Side-chain changes in a minibinder designed against an ABC transporter ATP-binding protein

The target was the ATP-binding protein of an ABC transporter.

Target sequence: MHLKLDIEREIEMRNIVEIKEVFKTIDKEEILSGINLQIAEGEIYGFLGPNGAGKTTLMKCMLSLSTITSGSIEIFGKNLQEHREEILSQIGSIIESPIFYDNCTAKEILEIHAQYMGKNIIESDIIRALRMVGLKNTTKKVKDFSLGMRQRLGLARAFLTKPKLLILDEPINGLDPIGIQEIRNLLLSLSKEHGITILISSHILSEISQIADKIGFIKNGEIVEQVSMKEIRRENINLEEYFMSHFLNEIKNYEVD

Starting binder sequence: MNKKELKLIKEVLKDSRAVSVIERLSDLDSEEDIEAALEIAAKFPISLKRLEGVLEFAKKYNFPKEVAEGHELVIKEIKKILKKQ

Computed backbone of the complex, before any changes:
Amino acid sequence: MHLKLDIEREIEMRNIVEIKEVFKTIDKEEILSGINLQIAEGEIYGFLGPNGAGKTTLMKCMLSLSTITSGSIEIFGKNLQEHREEILSQIGSIIESPIFYDNCTAKEILEIHAQYMGKNIIESDIIRALRMVGLKNTTKKVKDFSLGMRQRLGLARAFLTKPKLLILDEPINGLDPIGIQEIRNLLLSLSKEHGITILISSHILSEISQIADKIGFIKNGEIVEQVSMKEIRRENINLEEYFMSHFLNEIKNYEVD
Amino acid sequence: MNKKELKLIKEVLKDSRAVSVIERLSDLDSEEDIEAALEIAAKFPISLKRLEGVLEFAKKYNFPKEVAEGHELVIKEIKKILKKQ
Repeated sequence: MHLKLDIEREIEMRNIVEIKEVFKTIDKEEILSGINLQIAEGEIYGFLGPNGAGKTTLMKCMLSLSTITSGSIEIFGKNLQEHREEILSQIGSIIESPIFYDNCTAKEILEIHAQYMGKNIIESDIIRALRMVGLKNTTKKVKDFSLGMRQRLGLARAFLTKPKLLILDEPINGLDPIGIQEIRNLLLSLSKEHGITILISSHILSEISQIADKIGFIKNGEIVEQVSMKEIRRENINLEEYFMSHFLNEIKNYEVD
Repeated sequence: MNKKELKLIKEVLKDSRAVSVIERLSDLDSEEDIEAALEIAAKFPISLKRLEGVLEFAKKYNFPKEVAEGHELVIKEIKKILKKQ
């Protein structure tokens, strides 16, 4: 009894992200409407929802690319606004489409990134990161990359410096089915084998459910439902039917009157 | 600034991880957005140090010229903002 309670307290004290009552208004439109979210260390948290639901806006707020209207964001146990440089130096991210110097090779892009971050990254680290995302060590310039190759390079850049947190906005967009499987396995490895905490967004349930430990469904700036995939799998719940029934019930409740 | 300079500055700012304050800005669609990003970068001395470090690195290892050219422009603009303060 006493030992079990101590273990439970230690687990809960390892939250990496705590978002409390976050609101965001842009041009008098409320985009985020009281978001509450916690992500445990080493957890993969999935945001699932339609485009325009507020996923990218929340991720931008967590990266200080957009200022919240009210509420609080704590990362690594520290207030984001008060500890911005320290926190952001330990985050890797993909937000929207990654941007690169078109005349650089993939290796040169990662070398520049390592130099920016002040990390002692050697050539073998760079070659390994490129291999992990399925890019060959090539002299090809980024201007000649496909959308899928650019997404893979953006992901390699995001984890190159071994961050504590990855924030990934639609990171499998633009990949073929084999590429999706490869990146899914990579994200699982980064989390389960290397202890990296991951926040990932998607609008596709079947893809996010294979990666995430916990899924928050976001609609109209609110997290309307949150599920543990461990419990879903334990109870053999059809996740698609579960979310559709809650989505339909919500609509009917508003329209019955 | 002319359109060529704005494009080079935008490329540096969008790719800049050295200025953790601005390294994830992807919506630099107007001159106003670029000016705001430069003012944010100017508030943090580490931003200028990291940009200067990348500039020296790019020159030493002969990276494509737009890397150095863009960094020189961004550094110049940040220093102008700092002089006005």

All structures and binding outcomes described here were predicted by computer, and none was measured.

With p.Phe57Tyr, in helix 3 of the binder, predicted affinity stayed at about the level of the starting design, which remained the incumbent. Both rings packed against target Glu111 and Gln115, and the added hydroxyl found no hydrogen-bonding partner on the target. The two aromatic residues appeared to do the same job.

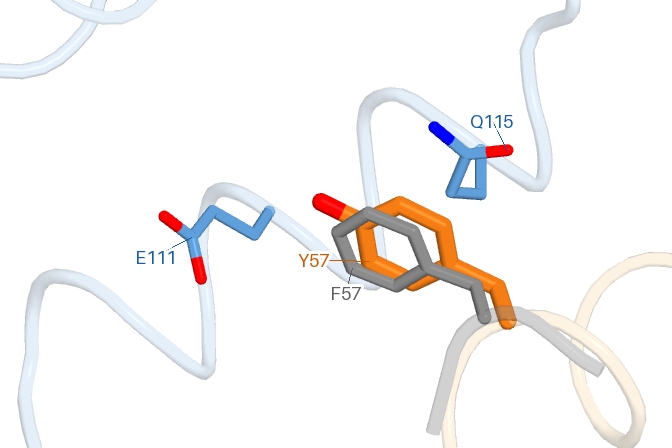
The p.Phe57Tyr change beside target Glu111 and Gln115, with the old side chain in gray, the new one in orange and target residues in blue. Only one of the repeated predictions is pictured each time, with dashes for its possible hydrogen bonds; the text goes by what most predictions agree on, which may be fewer bonds.

For p.Leu25Glu, the predicted effect on binding was favorable, and the variant became the incumbent. The leucine, in the loop after helix 1, had rested against target Leu65. The glutamate instead formed a salt bridge with target Lys24 and a hydrogen bond with target Ser66. A carboxylate probably suited this polar patch because it could both pair with a positive charge and accept hydrogen bonds.

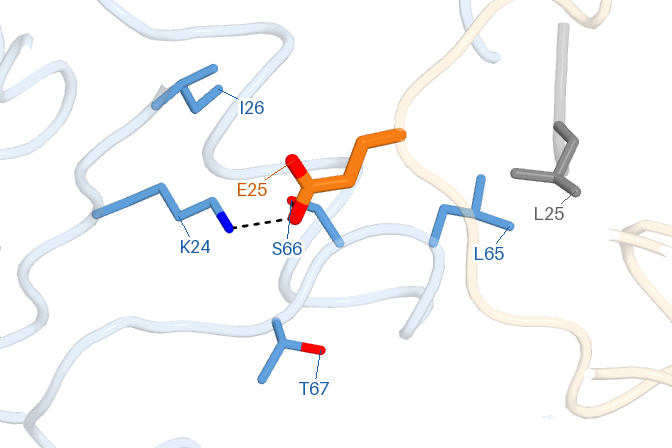
The p.Leu25Glu change near target Lys24, Leu65 and Ser66, with the old binder overlaid on the new pose.

The binder bearing p.Glu25Asn + p.Arg50Ala was predicted to hold the target less well than the incumbent and was dropped. The shorter, neutral Asn25 lost the bonds to target Lys24 and Ser66 and only grazed target Leu65. In helix 3, Arg50 had paired with target Glu85 and packed against target Tyr116, whereas alanine scarcely reached the tyrosine. Either lost salt bridge could have contributed.

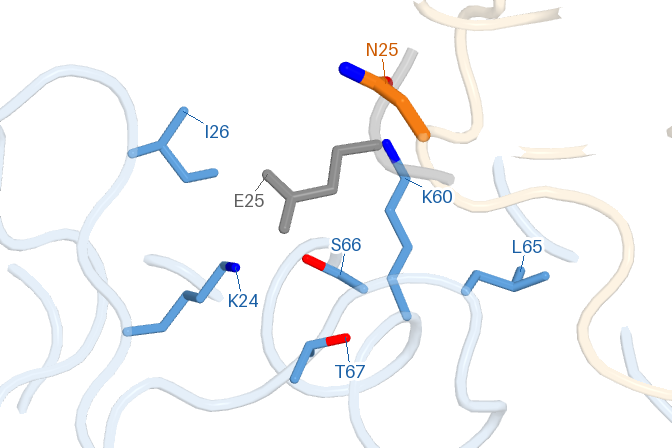
The p.Glu25Asn change near target Lys24, Leu65 and Ser66.

The p.Arg17Glu change left predicted binding essentially unaffected and was not kept. This loop arginine had only brushed target Leu65 and Ile95, and the glutamate packed against Leu65. Elsewhere, binder Lys7 gained a salt bridge with target Asp102, while binder Glu11 came close to that same negative charge. Tolerance of a charge reversal suggested that position 17 contributed little.

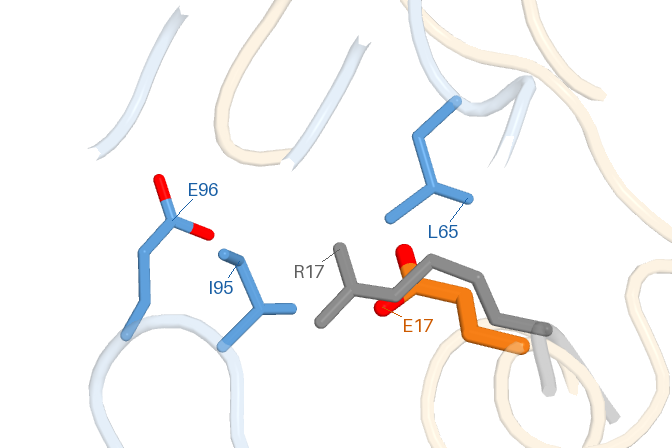
The p.Arg17Glu change near target Leu65, Ile95 and Glu96.

When p.Leu51Phe + p.Phe63Leu was assessed, it outperformed the incumbent in predicted binding, and both changes were carried forward. In helix 3, Phe51 packed against target Tyr116, which the leucine had hardly reached. In the following loop, binder Leu63 kept the contacts with target Glu108 and Ile112 but gave up Glu111. Fuller packing against the tyrosine was a plausible source of the gain, although neither change was tested alone.

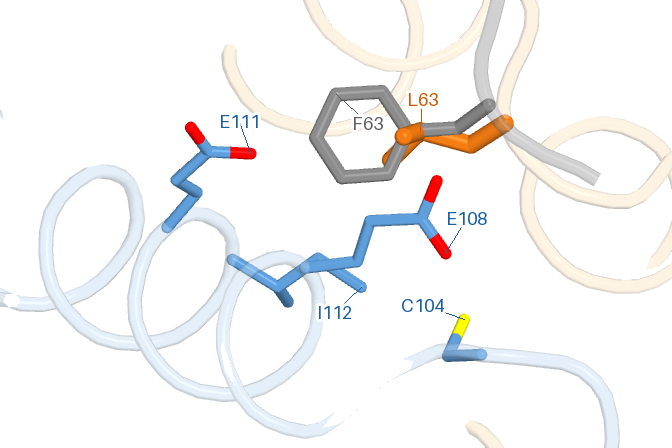
The p.Phe63Leu change beside target Glu108, Glu111 and Ile112.

The pair p.Val19Lys + p.Val21Pro gave a worse predicted binder and was set aside. Val19 had packed against target Tyr116 and Met117, while the lysine lay against target His113 and Met117, near the like charge of target Arg157. Pro21 brushed target Arg84, where valine had made no steady contact, and binder Ser20 lost its contact with target Leu88. Proline restricts the backbone and may have distorted this loop, but its effect could not be separated from that of the lysine.

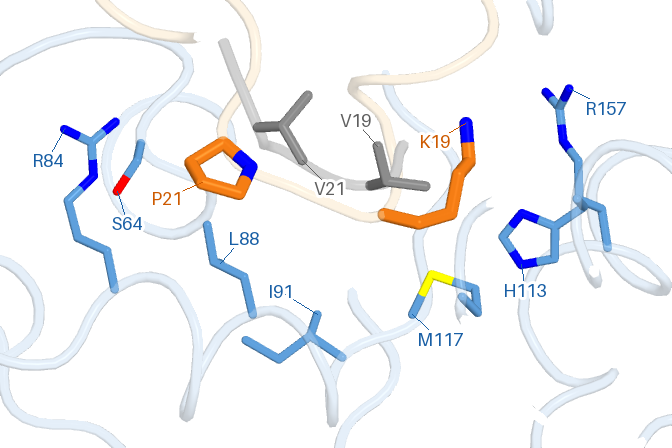
The p.Val19Lys + p.Val21Pro changes near target Arg84, His113, Met117 and Arg157.

With p.Glu11Leu + p.Ala18Leu, predicted affinity remained near that of the incumbent, which stayed in place. In helix 1, Leu11 packed against target Ile99, Phe100 and Tyr101, where glutamate had only skimmed Tyr101. Loop residue 18 traded a faint contact with target His113 for faint ones with Leu88 and Met117. Binder Arg17 lost a salt bridge with target Glu96, and binder Val19 lost target Met117, perhaps offsetting the new hydrophobic packing.

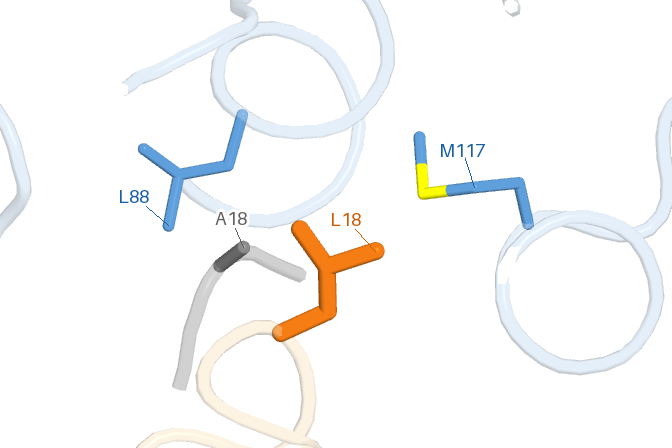
The p.Ala18Leu change near target Leu88 and Met117, with the old binder overlaid on the new pose.

For p.Arg17Ser + p.Asp27Glu, the predicted effect was neutral, and neither loop change was retained. In this incumbent, Arg17 packed against target Leu65 and paired with target Glu96, but it also lay near the positive target Lys60. Serine made no steady contact, so an attraction and a repulsion disappeared together. Residue 27 remained an acid close to target Glu96, leaving that charge mismatch unresolved.

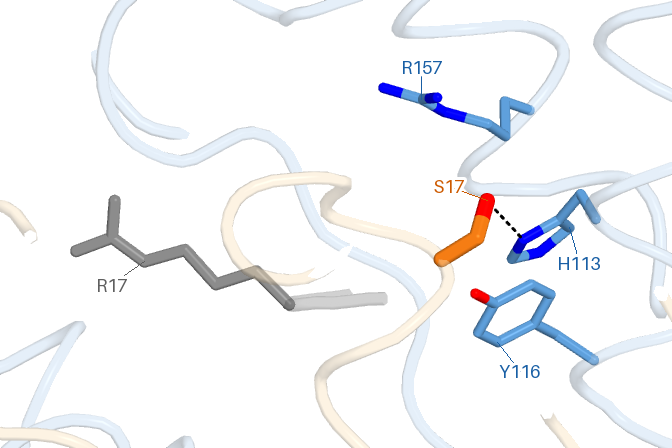
The p.Arg17Ser change with target His113, Tyr116 and Arg157, and the old binder overlaid on the new pose.

The binder bearing p.Arg24Val + p.Val67Thr was predicted to bind far less well than the incumbent and was discarded. Binder loop residue 24 touched the target only lightly before and after. In helix 4, Val67 had packed against target Tyr101 and Ile112, whereas threonine made only glancing contacts there. Threonine resembles valine in shape, so placing a hydroxyl against this hydrophobic patch was a likely cost, though the lost arginine may also have mattered.

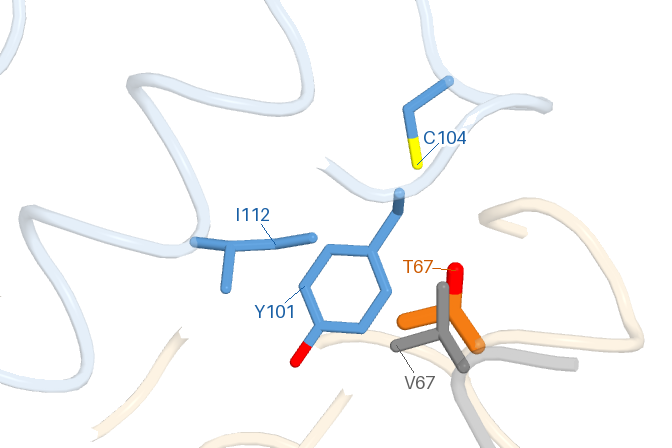
The p.Val67Thr change beside target Tyr101, Cys104 and Ile112.

The p.Tyr61His change left predicted binding about the same and was not adopted. Neither side chain at this helix 3 position made steady contact with the target, consistent with a site outside the interface.

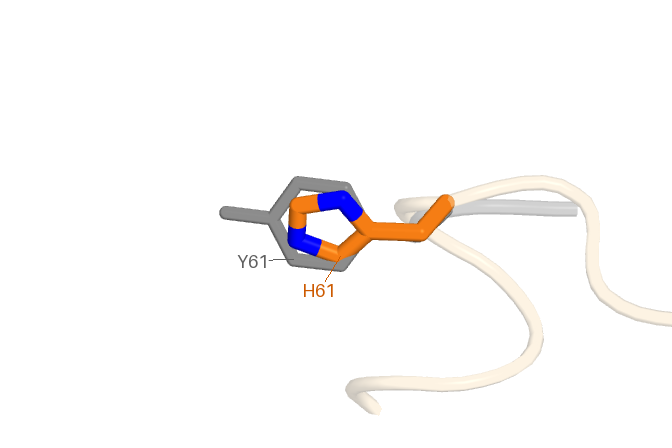
The p.Tyr61His change, with no target residue close enough to be drawn.

On assessment, p.Glu11Gln + p.Ser20Leu surpassed the incumbent in predicted binding and replaced it. Gln11 hydrogen-bonded to the backbone of target Phe100 and packed against target Tyr101, which glutamate had only grazed. Unlike a carboxylate, its amide could donate a hydrogen bond, and it carried no charge to oppose target Asp102. Residue 20 exchanged packing on target Leu88 for a light touch on Tyr116, while binder Val21 gained contact with target Arg84. The glutamine offered the clearer explanation but was not tested alone.

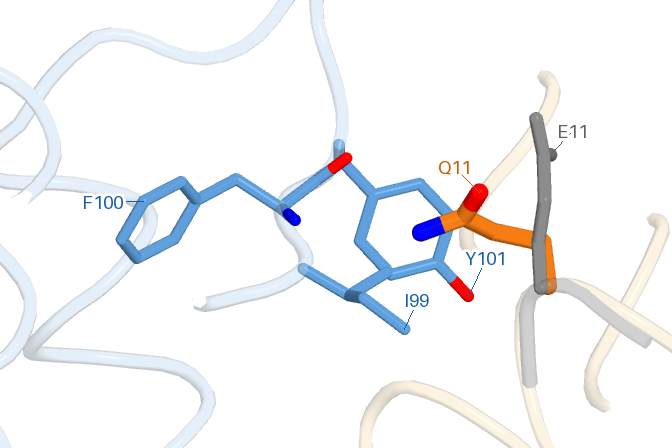
The p.Glu11Gln change beside target Ile99, Phe100 and Tyr101.

The pair p.Val19Tyr + p.His71Asp gave a much worse predicted binder and was dropped. Tyr19 kept the contact with target Met117 but lost Tyr116. In helix 4, Asp71 preserved the histidine's hydrogen bond to target Tyr116 but not its packing. Binder Asp15 also lost target Tyr101, and binder Glu25 switched from target Lys24 to Lys60. Looser packing around Tyr116, with shifts across the interface, may have caused the decline.

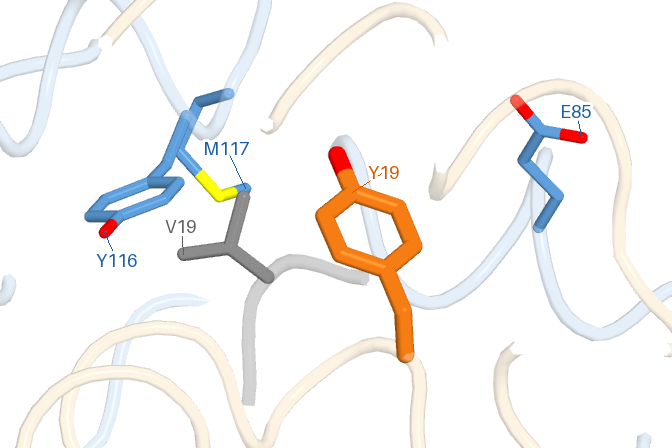
The p.Val19Tyr change near target Glu85, Tyr116 and Met117, with the old binder overlaid on the new pose.

With p.Ser16Ala + p.Val19Lys, predicted affinity improved, and this variant became the incumbent. Ala16, in helix 1, packed against target Tyr116 as serine had. Lys19 kept the valine's contacts with target Tyr116 and Met117 and added packing and a hydrogen bond with target His113, despite the nearby target Arg157. Binder Ala18 also reached target Leu63, and binder Arg24 hydrogen-bonded to target Thr67. The same lysine had accompanied a loss when paired with Pro21 in an earlier incumbent, so its value may have depended on the surrounding loop.

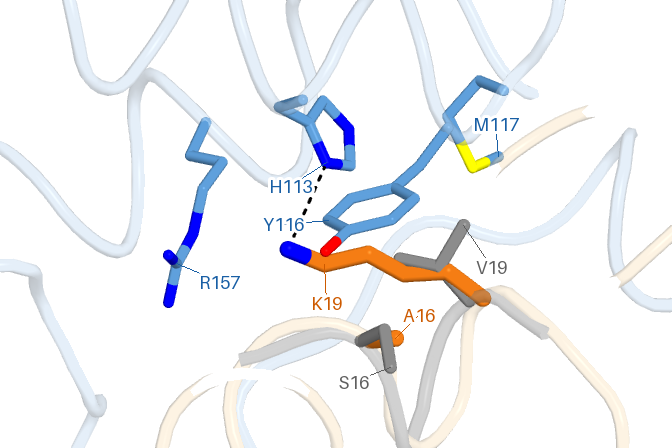
The p.Ser16Ala + p.Val19Lys changes near target His113, Tyr116, Met117 and Arg157.

For p.Lys19Ile + p.Phe57Gln, the predicted effect was strongly unfavorable, and the incumbent stood. Isoleucine still packed against target Tyr116 and Met117 but lost His113. Gln57 hydrogen-bonded to the backbone of target Glu111 and packed against that residue, but no longer covered target Gln115. The new bond apparently did not make up for the loss of the aromatic ring, the lysine's reach, or both.

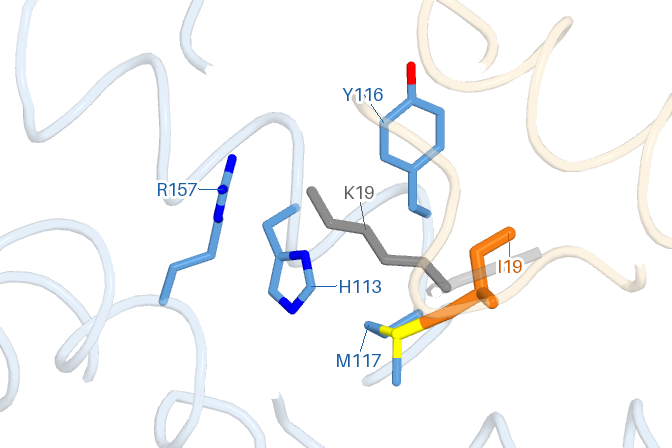
The p.Lys19Ile change near target His113, Tyr116, Met117 and Arg157.

The binder bearing p.Arg50Glu + p.Glu66Ala was predicted to hold the target far more weakly than the incumbent and was not kept. Arg50 had hydrogen-bonded to the backbone of target Tyr116 and packed against it and Gly118. Glutamate, shorter and unable to donate that bond, scarcely reached Tyr116. In helix 4, Ala66 lost the hydrogen bond to target Asn103 and most of the packing on target Tyr101. Each change removed a polar anchor, and either could have been costly.

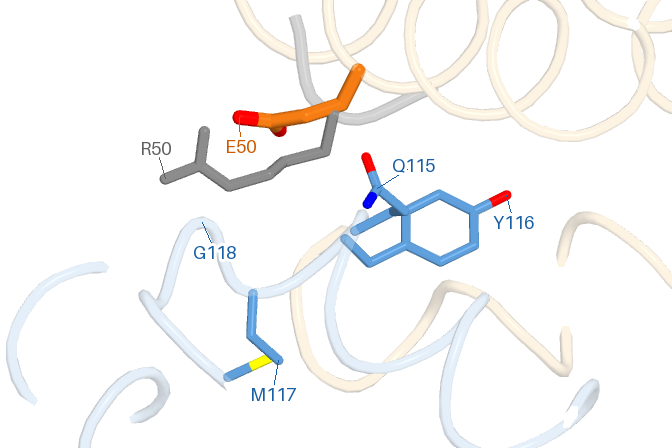
The p.Arg50Glu change near target Gln115, Tyr116, Met117 and Gly118.

The pair p.Val54Glu + p.Val67Tyr left predicted binding far poorer and was discarded. Val54, in helix 3, had packed against target Ile112 and Tyr116, and Val67 against target Tyr101 and Ile112. The variant could not be placed reliably on the target, so no new contacts could explain the result. A charge and a bulky ring may simply have been incompatible with these hydrophobic sites.

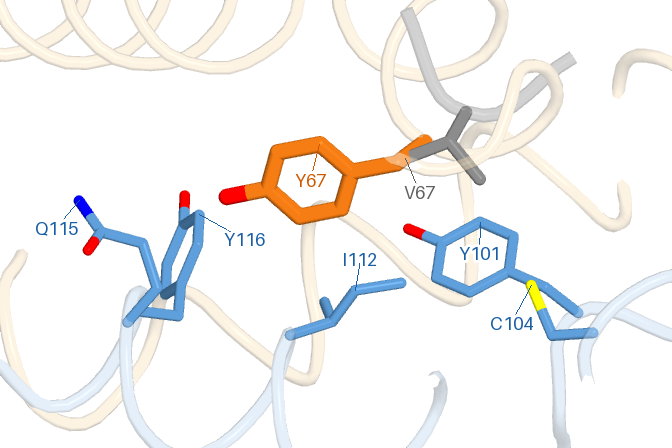
The p.Val67Tyr change near target Tyr101, Ile112 and Tyr116.

The best design overall carried p.Glu11Gln + p.Ser16Ala + p.Val19Lys + p.Ser20Leu + p.Leu25Glu + p.Leu51Phe + p.Phe63Leu. It was predicted to bind far better than the starting design, with a confidently modelled interface.

Final binder sequence: MNKKELKLIKQVLKDARAKLVIERESDLDSEEDIEAALEIAAKFPISLKRFEGVLEFAKKYNLPKEVAEGHELVIKEIKKILKKQ

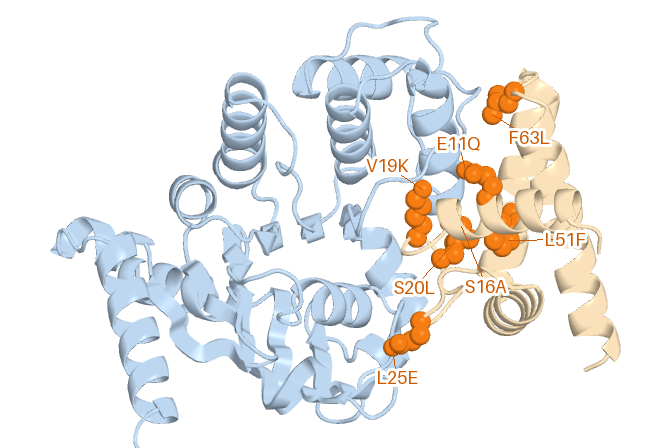
The final complex, with the target in pale blue, the binder in pale orange and side chains that differ from the start as orange spheres.

Taken together, the predictions favored close packing around target Tyr101, Ile112 and Tyr116. On the binder, this meant compact hydrophobic side chains at 54 and 67, phenylalanine at 51, an aromatic ring at 57 and histidine at 71, accompanied by Ala16, Leu20 and Leu63. Around this core they favored polar side chains able to reach specific partners: Gln11 for the target Phe100 backbone, Lys19 for target His113, Glu25 for target Lys24 and Ser66, Arg50 for the target Tyr116 backbone and Glu66 for target Asn103. Binder positions 17 and 61 tolerated the replacements tried.

The predictions disfavored variants with polar or bulky replacements for binder Val54 and Val67, shorter side chains at 25, 50 or 66, glutamine at 57, aspartate at 71, tyrosine or isoleucine at 19, valine at 24 or proline at 21. All of these came from paired changes, so they did not establish individual effects. The best-isolated gain came from giving binder position 25 an acid that could pair with target Lys24.